# Varying a nanobody against a NUDIX hydrolase

The starting design is a 125-residue nanobody that rests mainly by its CDR1 and CDR2 loops on a NUDIX hydrolase from a Flavobacteriales bacterium. Every structure and binding outcome here is computed, and nothing has been measured.

Target sequence: MSQKYKVYINNQLKVVGENWKFFKSKYLLVKAAGGIVYNANNELLMIYRNNKWDLPKGKIEKGETPKQCALREVEEETGVKKLKILDNVCEKTYHTYKENGKDILKKTYWYRMYTDWNGHLTPQSNEGINIACWVNKSNQKEKIANSFNNIKDLFVNETV

Starting nanobody: QVQLQESGGGLVQAGGSLRLSCTTSGRLLGVYHMSWFRQAPGEEREFVGAINVVDGKIDYADSVEGRFTISRDNAKNTFYLQMNSLKTEDTAVYYCARLVYSKNPRDPNNPEAVWGQGTQVTVSS

Residues are numbered sequentially along each chain, not by an antibody scheme. In CDR1, Arg27 forms a salt bridge with target Glu91 and lies against target Arg112, while Leu29 nestles among the target's Tyr38, Arg112, Phe155 and Glu158. Val31 in CDR1 and Val54 in CDR2 both lean on target Tyr114, and their backbones hydrogen-bond to target Asn42 and Lys84, respectively. From the framework, Val2 meets target Thr159 and Asn74 meets target Asp87. In CDR3, Arg98 sits near another positive charge, target Lys137.

1. What happens when Val31→Lys in CDR1 is paired with Arg98→Asn in CDR3? Predicted affinity falls sharply. The nanobody can no longer be placed reliably, so its new contacts are unknown. Removing Arg98 might ease repulsion from target Lys137, but lysine brings a long, charged chain to where a compact valine meets target Tyr114. That is a plausible cost, though this trial cannot separate the swaps.

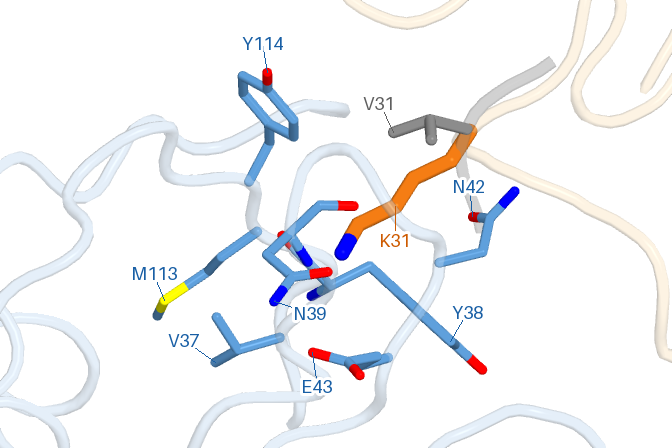
Val31→Lys, laid onto the earlier design's pose, with the old side chain gray, the new one orange and target residues including Tyr38, Asn42 and Tyr114 blue. Only one of the repeated predictions is pictured each time, with dashes for its possible hydrogen bonds; some don't hold up in repeat predictions, and the text doesn't count them.

2. How does the start fare with Val54→Tyr in CDR2 and Val114→Ser in CDR3? The pair is computed to be strongly unfavorable, and no dependable binding pose emerges. Tyrosine may be too large for the space Val54 fills beside target Tyr114. The nanobody's own Val114 has no steady contact with the target, but changing it could also disturb its loop.

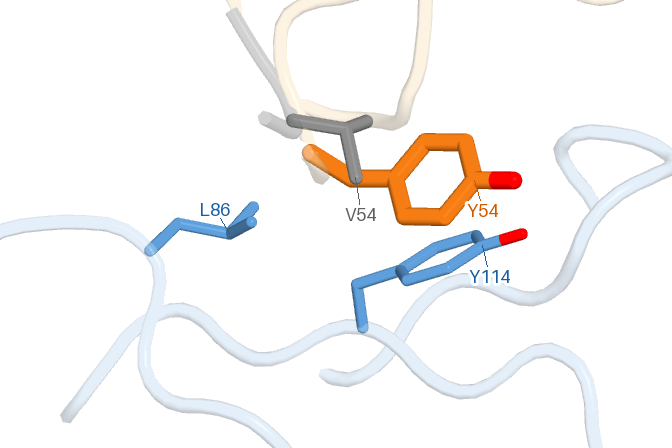
Val54→Tyr beside target Leu86 and Tyr114.

3. What does Val31→Tyr do on its own? Predicted affinity falls, so the start remains the best design so far. An aromatic ring could in principle stack on target Tyr114, yet the pose becomes uncertain. The compact valine probably fits that surface while letting its backbone reach target Asn42, which would also be consistent with the lysine result.

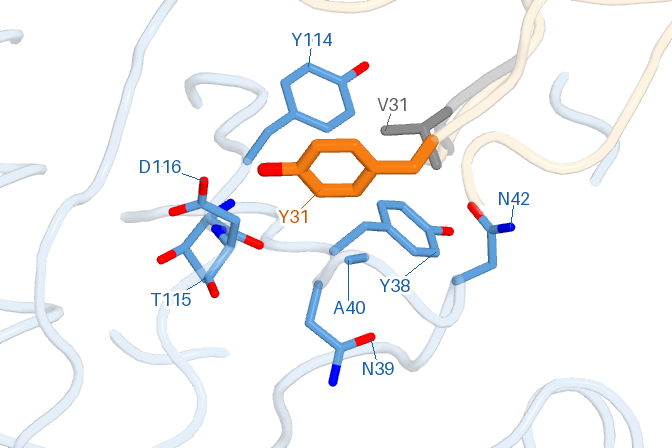
Val31→Tyr among target residues including Tyr38, Asn42 and Tyr114.

4. What comes of Ser102→Arg in CDR3? Predicted affinity rises, and the swap is carried forward. Serine makes no lasting contact, whereas arginine lies against Ala40 and Asn41 in a target loop and hydrogen-bonds to Asn41. Its length seems to bridge a gap that serine cannot, offering a hydrocarbon stem for packing and a polar tip for hydrogen bonding.

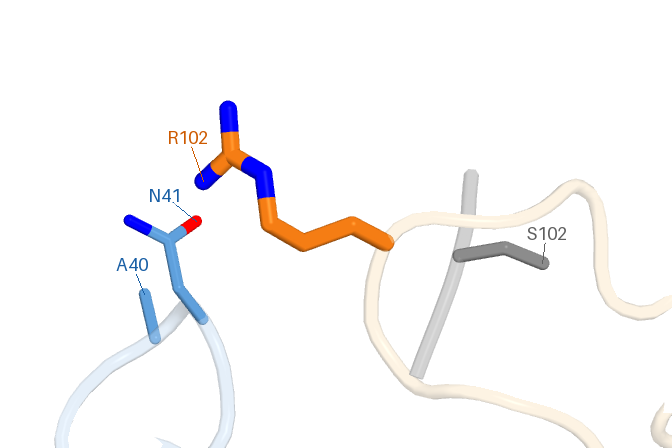
Ser102→Arg with target Ala40 and Asn41.

5. Does Val100→Pro, in the same loop, make a difference? It is computed to be favorable and joins Arg102 in the best design so far. Neither valine nor proline steadily touches the target, so direct contacts do not explain the gain. Proline restricts the backbone and may hold CDR3 in a shape that presents its neighbors well.

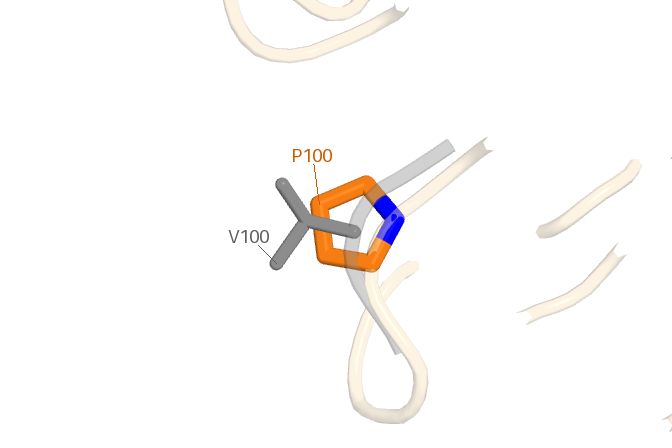
Val100→Pro, with no target residue close enough to be drawn.

6. What is the effect of Asp55→Gly in CDR2? Predicted affinity falls, and aspartate stays. Asp55 only grazes target Lys84, but with glycine that contact goes, as does the hydrogen bond from the neighboring Val54 backbone to Lys84. Binder Leu29 also leaves target Arg112, although binder Arg27 gains a salt bridge with target Asp87. Glycine's flexibility may loosen the loop, and losing a negative charge near the lysine could add to the cost.

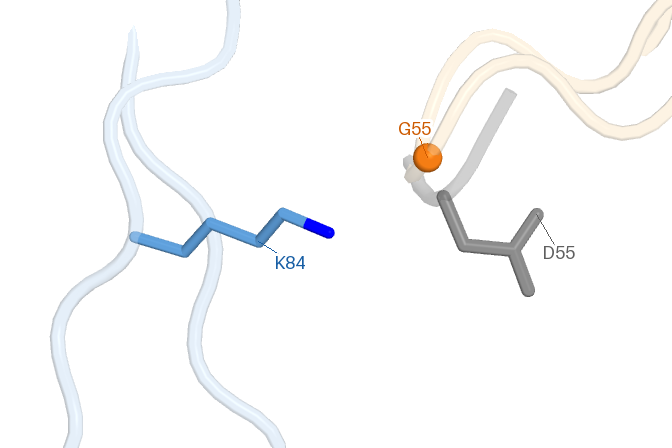
Asp55→Gly near target Lys84.

7. How do Val54→Thr in CDR2 and Tyr101→Trp in CDR3 work together? They are computed to be highly unfavorable. In the best design so far, Val54 rests on target Leu86 and Tyr114, and Tyr101 on target Ala40 and Tyr114. The variant has no trustworthy pose. Threonine adds a hydroxyl to a largely nonpolar contact and tryptophan adds bulk, so either or both could be responsible.

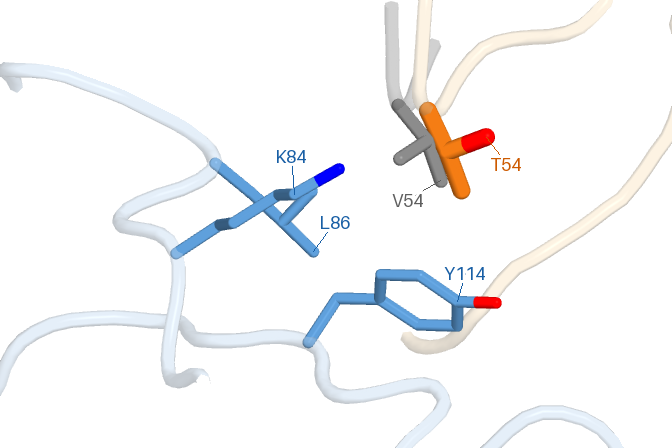
Val54→Thr with target Lys84, Leu86 and Tyr114.

8. What if CDR3 takes Tyr101→Thr and Arg102→Phe at once? Predicted affinity falls steeply. Threonine loses the tyrosine's hold on target Ala40 and Tyr114. Phenylalanine merely brushes target Asn42, giving up arginine's packing and its hydrogen bond to target Asn41. Binder Leu29 picks up target Ile36, but that apparently cannot offset the losses in CDR3, whose separate shares are unknown.

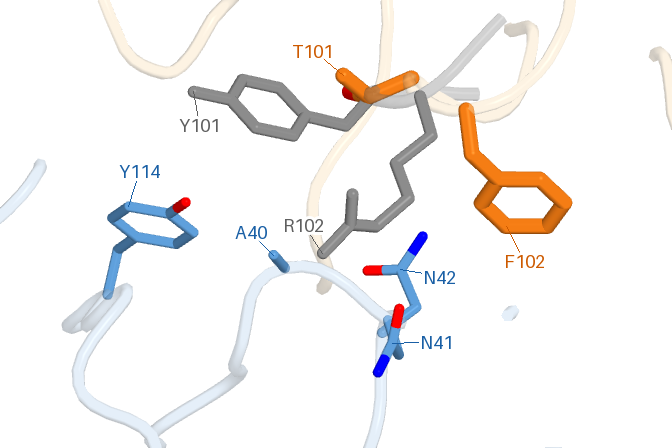
Tyr101→Thr and Arg102→Phe with target Ala40, Asn41, Asn42 and Tyr114.

9. Where does Arg27→Ser in CDR1 lead? This swap is computed to be unfavorable. In the best design so far, Arg27 forms a salt bridge with target Glu91, lies against target Leu154 and hydrogen-bonds to the target backbone at Asp153 and Leu154. Serine only skims target Glu158 and Thr159. Those lost interactions seem to outweigh any relief from removing a positive charge near target Arg112.

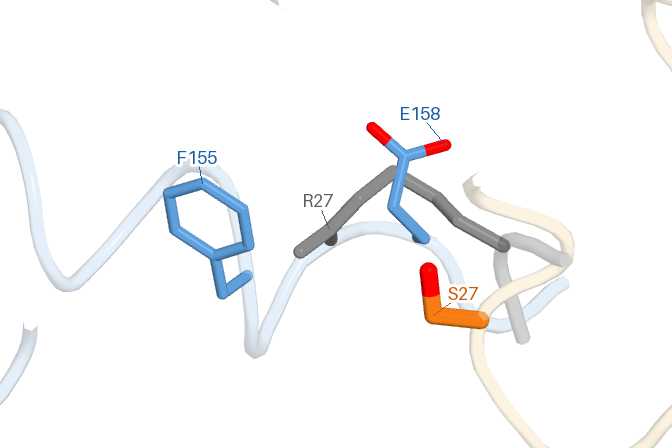
Arg27→Ser, with the old binder laid onto the new pose, near target Phe155 and Glu158.

10. How does the design respond to Tyr101→Phe? Predicted affinity is essentially unchanged, and tyrosine is kept. Phenylalanine lies against the same target residues, Ala40 and Tyr114. Since the side chains differ only by a hydroxyl, the ring appears to do the useful work here.

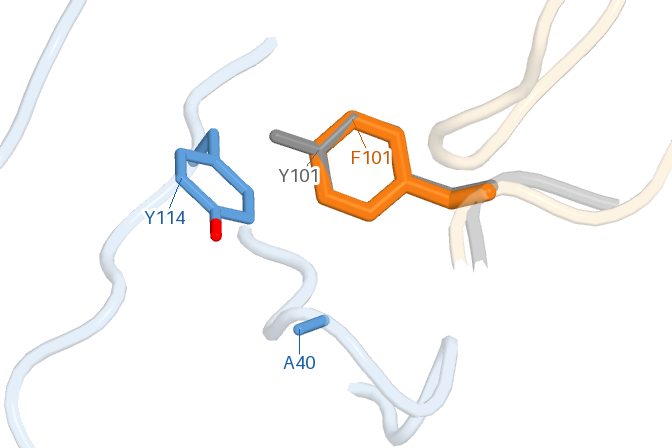
Tyr101→Phe beside target Ala40 and Tyr114.

11. What about Val54→Phe alone? Predicted affinity falls a long way. Valine sits against target Leu86 and Tyr114 with its backbone bonded to target Lys84, but phenylalanine leaves the nanobody's placement in doubt. Being hydrophobic is evidently not enough. A snug, nonpolar space would explain this result and fit the tyrosine and threonine variants, though each of those carries a second swap.

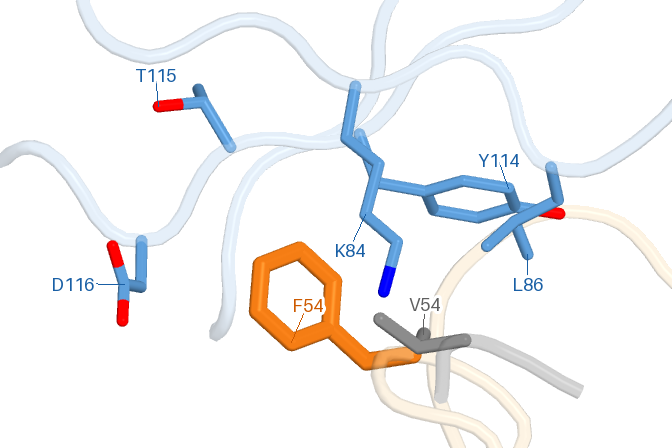
Val54→Phe among target residues including Lys84, Leu86 and Tyr114.

12. What follows from Gly30→Val in CDR1? The change is computed to be very unfavorable. Glycine makes only glancing contact with target Tyr38, Asn42 and Leu86, yet with valine no convincing pose is found. There may be no room for a side chain here, or the loop may need backbone angles that a branched residue resists.

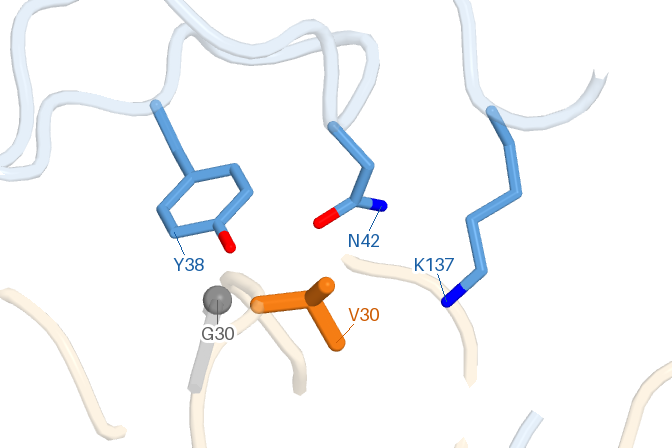
Gly30→Val with target Tyr38, Asn42 and Lys137.

13. How does Arg27→His compare with the best design so far? Predicted affinity holds about level, so arginine remains. Histidine trades the salt bridge with target Glu91 for a hydrogen bond and settles against target Val89 and Arg112. Elsewhere on the binder, the Ser25 backbone bonds to target Asn157, Leu29 meets target Ile36, and Arg98 forms a salt bridge with target Glu158. Unlike serine, histidine still engages Glu91, which together with these adjustments may explain the tie.

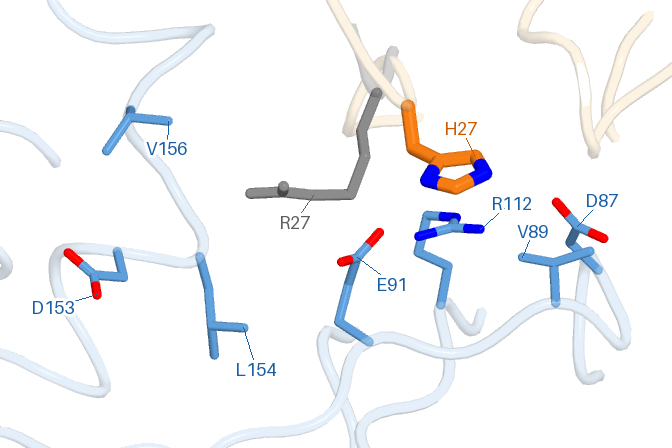
Arg27→His among target residues including Val89, Glu91, Arg112 and Leu154.

14. What do Asn52→Ser in CDR2 and Glu112→Asp in CDR3 do as a pair? Predicted affinity rises, and both are carried forward. Neither position steadily contacts the target before or after, and binder Val54 even loses its contact with target Leu86, so the contacts leave the gain unexplained. The shorter side chains may help the loops settle, but neither swap can be credited alone.

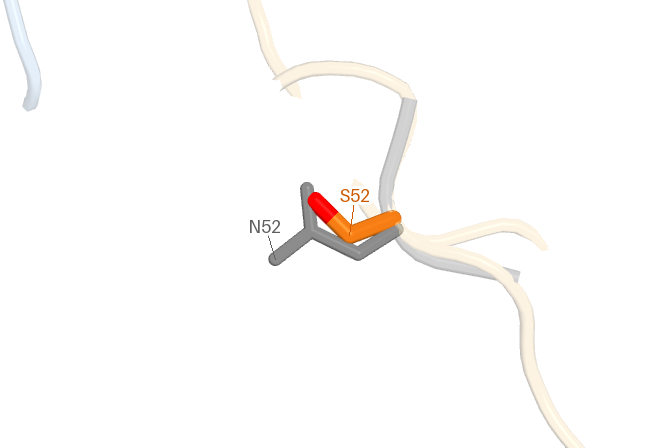
Asn52→Ser, with no target residue near enough to be drawn.

15. How does Gly26→Arg in CDR1 turn out? It is computed to be roughly neutral and is not kept. Glycine scarcely meets target Asn157, while arginine lies along target Val156 and Asn157 and hydrogen-bonds to the Val156 backbone. Binder Asn74 also gains a hydrogen bond to target Asp87. The cost of ordering a long side chain and displacing its water may cancel these gains.

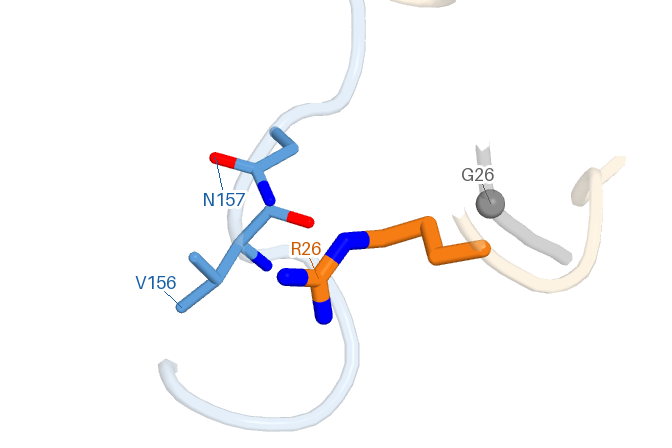
Gly26→Arg beside target Val156 and Asn157.

The best design overall is that of trial 14, which carries Asn52→Ser, Val100→Pro, Ser102→Arg and Glu112→Asp. Its predicted affinity is far above that of the start, and its interface is modelled with confidence.

Final nanobody: QVQLQESGGGLVQAGGSLRLSCTTSGRLLGVYHMSWFRQAPGEEREFVGAISVVDGKIDYADSVEGRFTISRDNAKNTFYLQMNSLKTEDTAVYYCARLPYRKNPRDPNNPDAVWGQGTQVTVSS

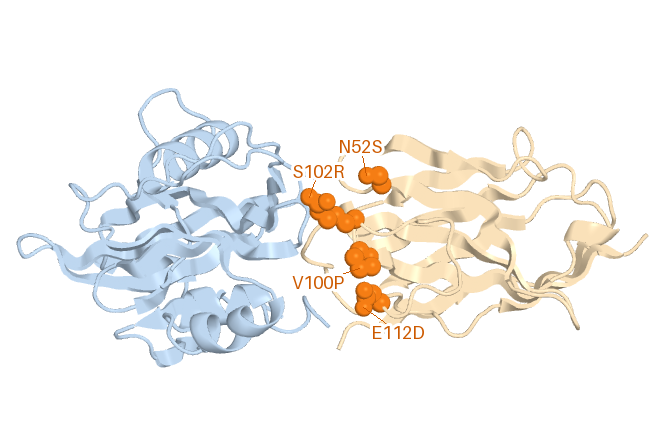
The whole final complex, with the target pale blue, the binder pale orange and the side chains that differ from the start as orange spheres.

What does this target want from a binder? The predictions favor closely fitted side chains around target Tyr114: compact valines at binder positions 31 and 54, with backbones bonded to target Asn42 and Lys84, and a tyrosine or phenylalanine ring at 101. They favor arginine at 102 to reach target Ala40 and Asn41, and arginine or histidine at 27 to engage target Glu91. Binder Leu29, against target Tyr38 and Phe155, and Asn74, against target Asp87, complete the interface, though neither is varied here.

Away from direct contact, the predictions favor binder Pro100 and the pairing of Ser52 with Asp112, along with keeping Gly30 and Asp55. They argue against bulky residues at 31 or 54, a short serine at 27, and giving up the contacts of 101 and 102 together. Extra contacts from position 26 bring no clear predicted benefit.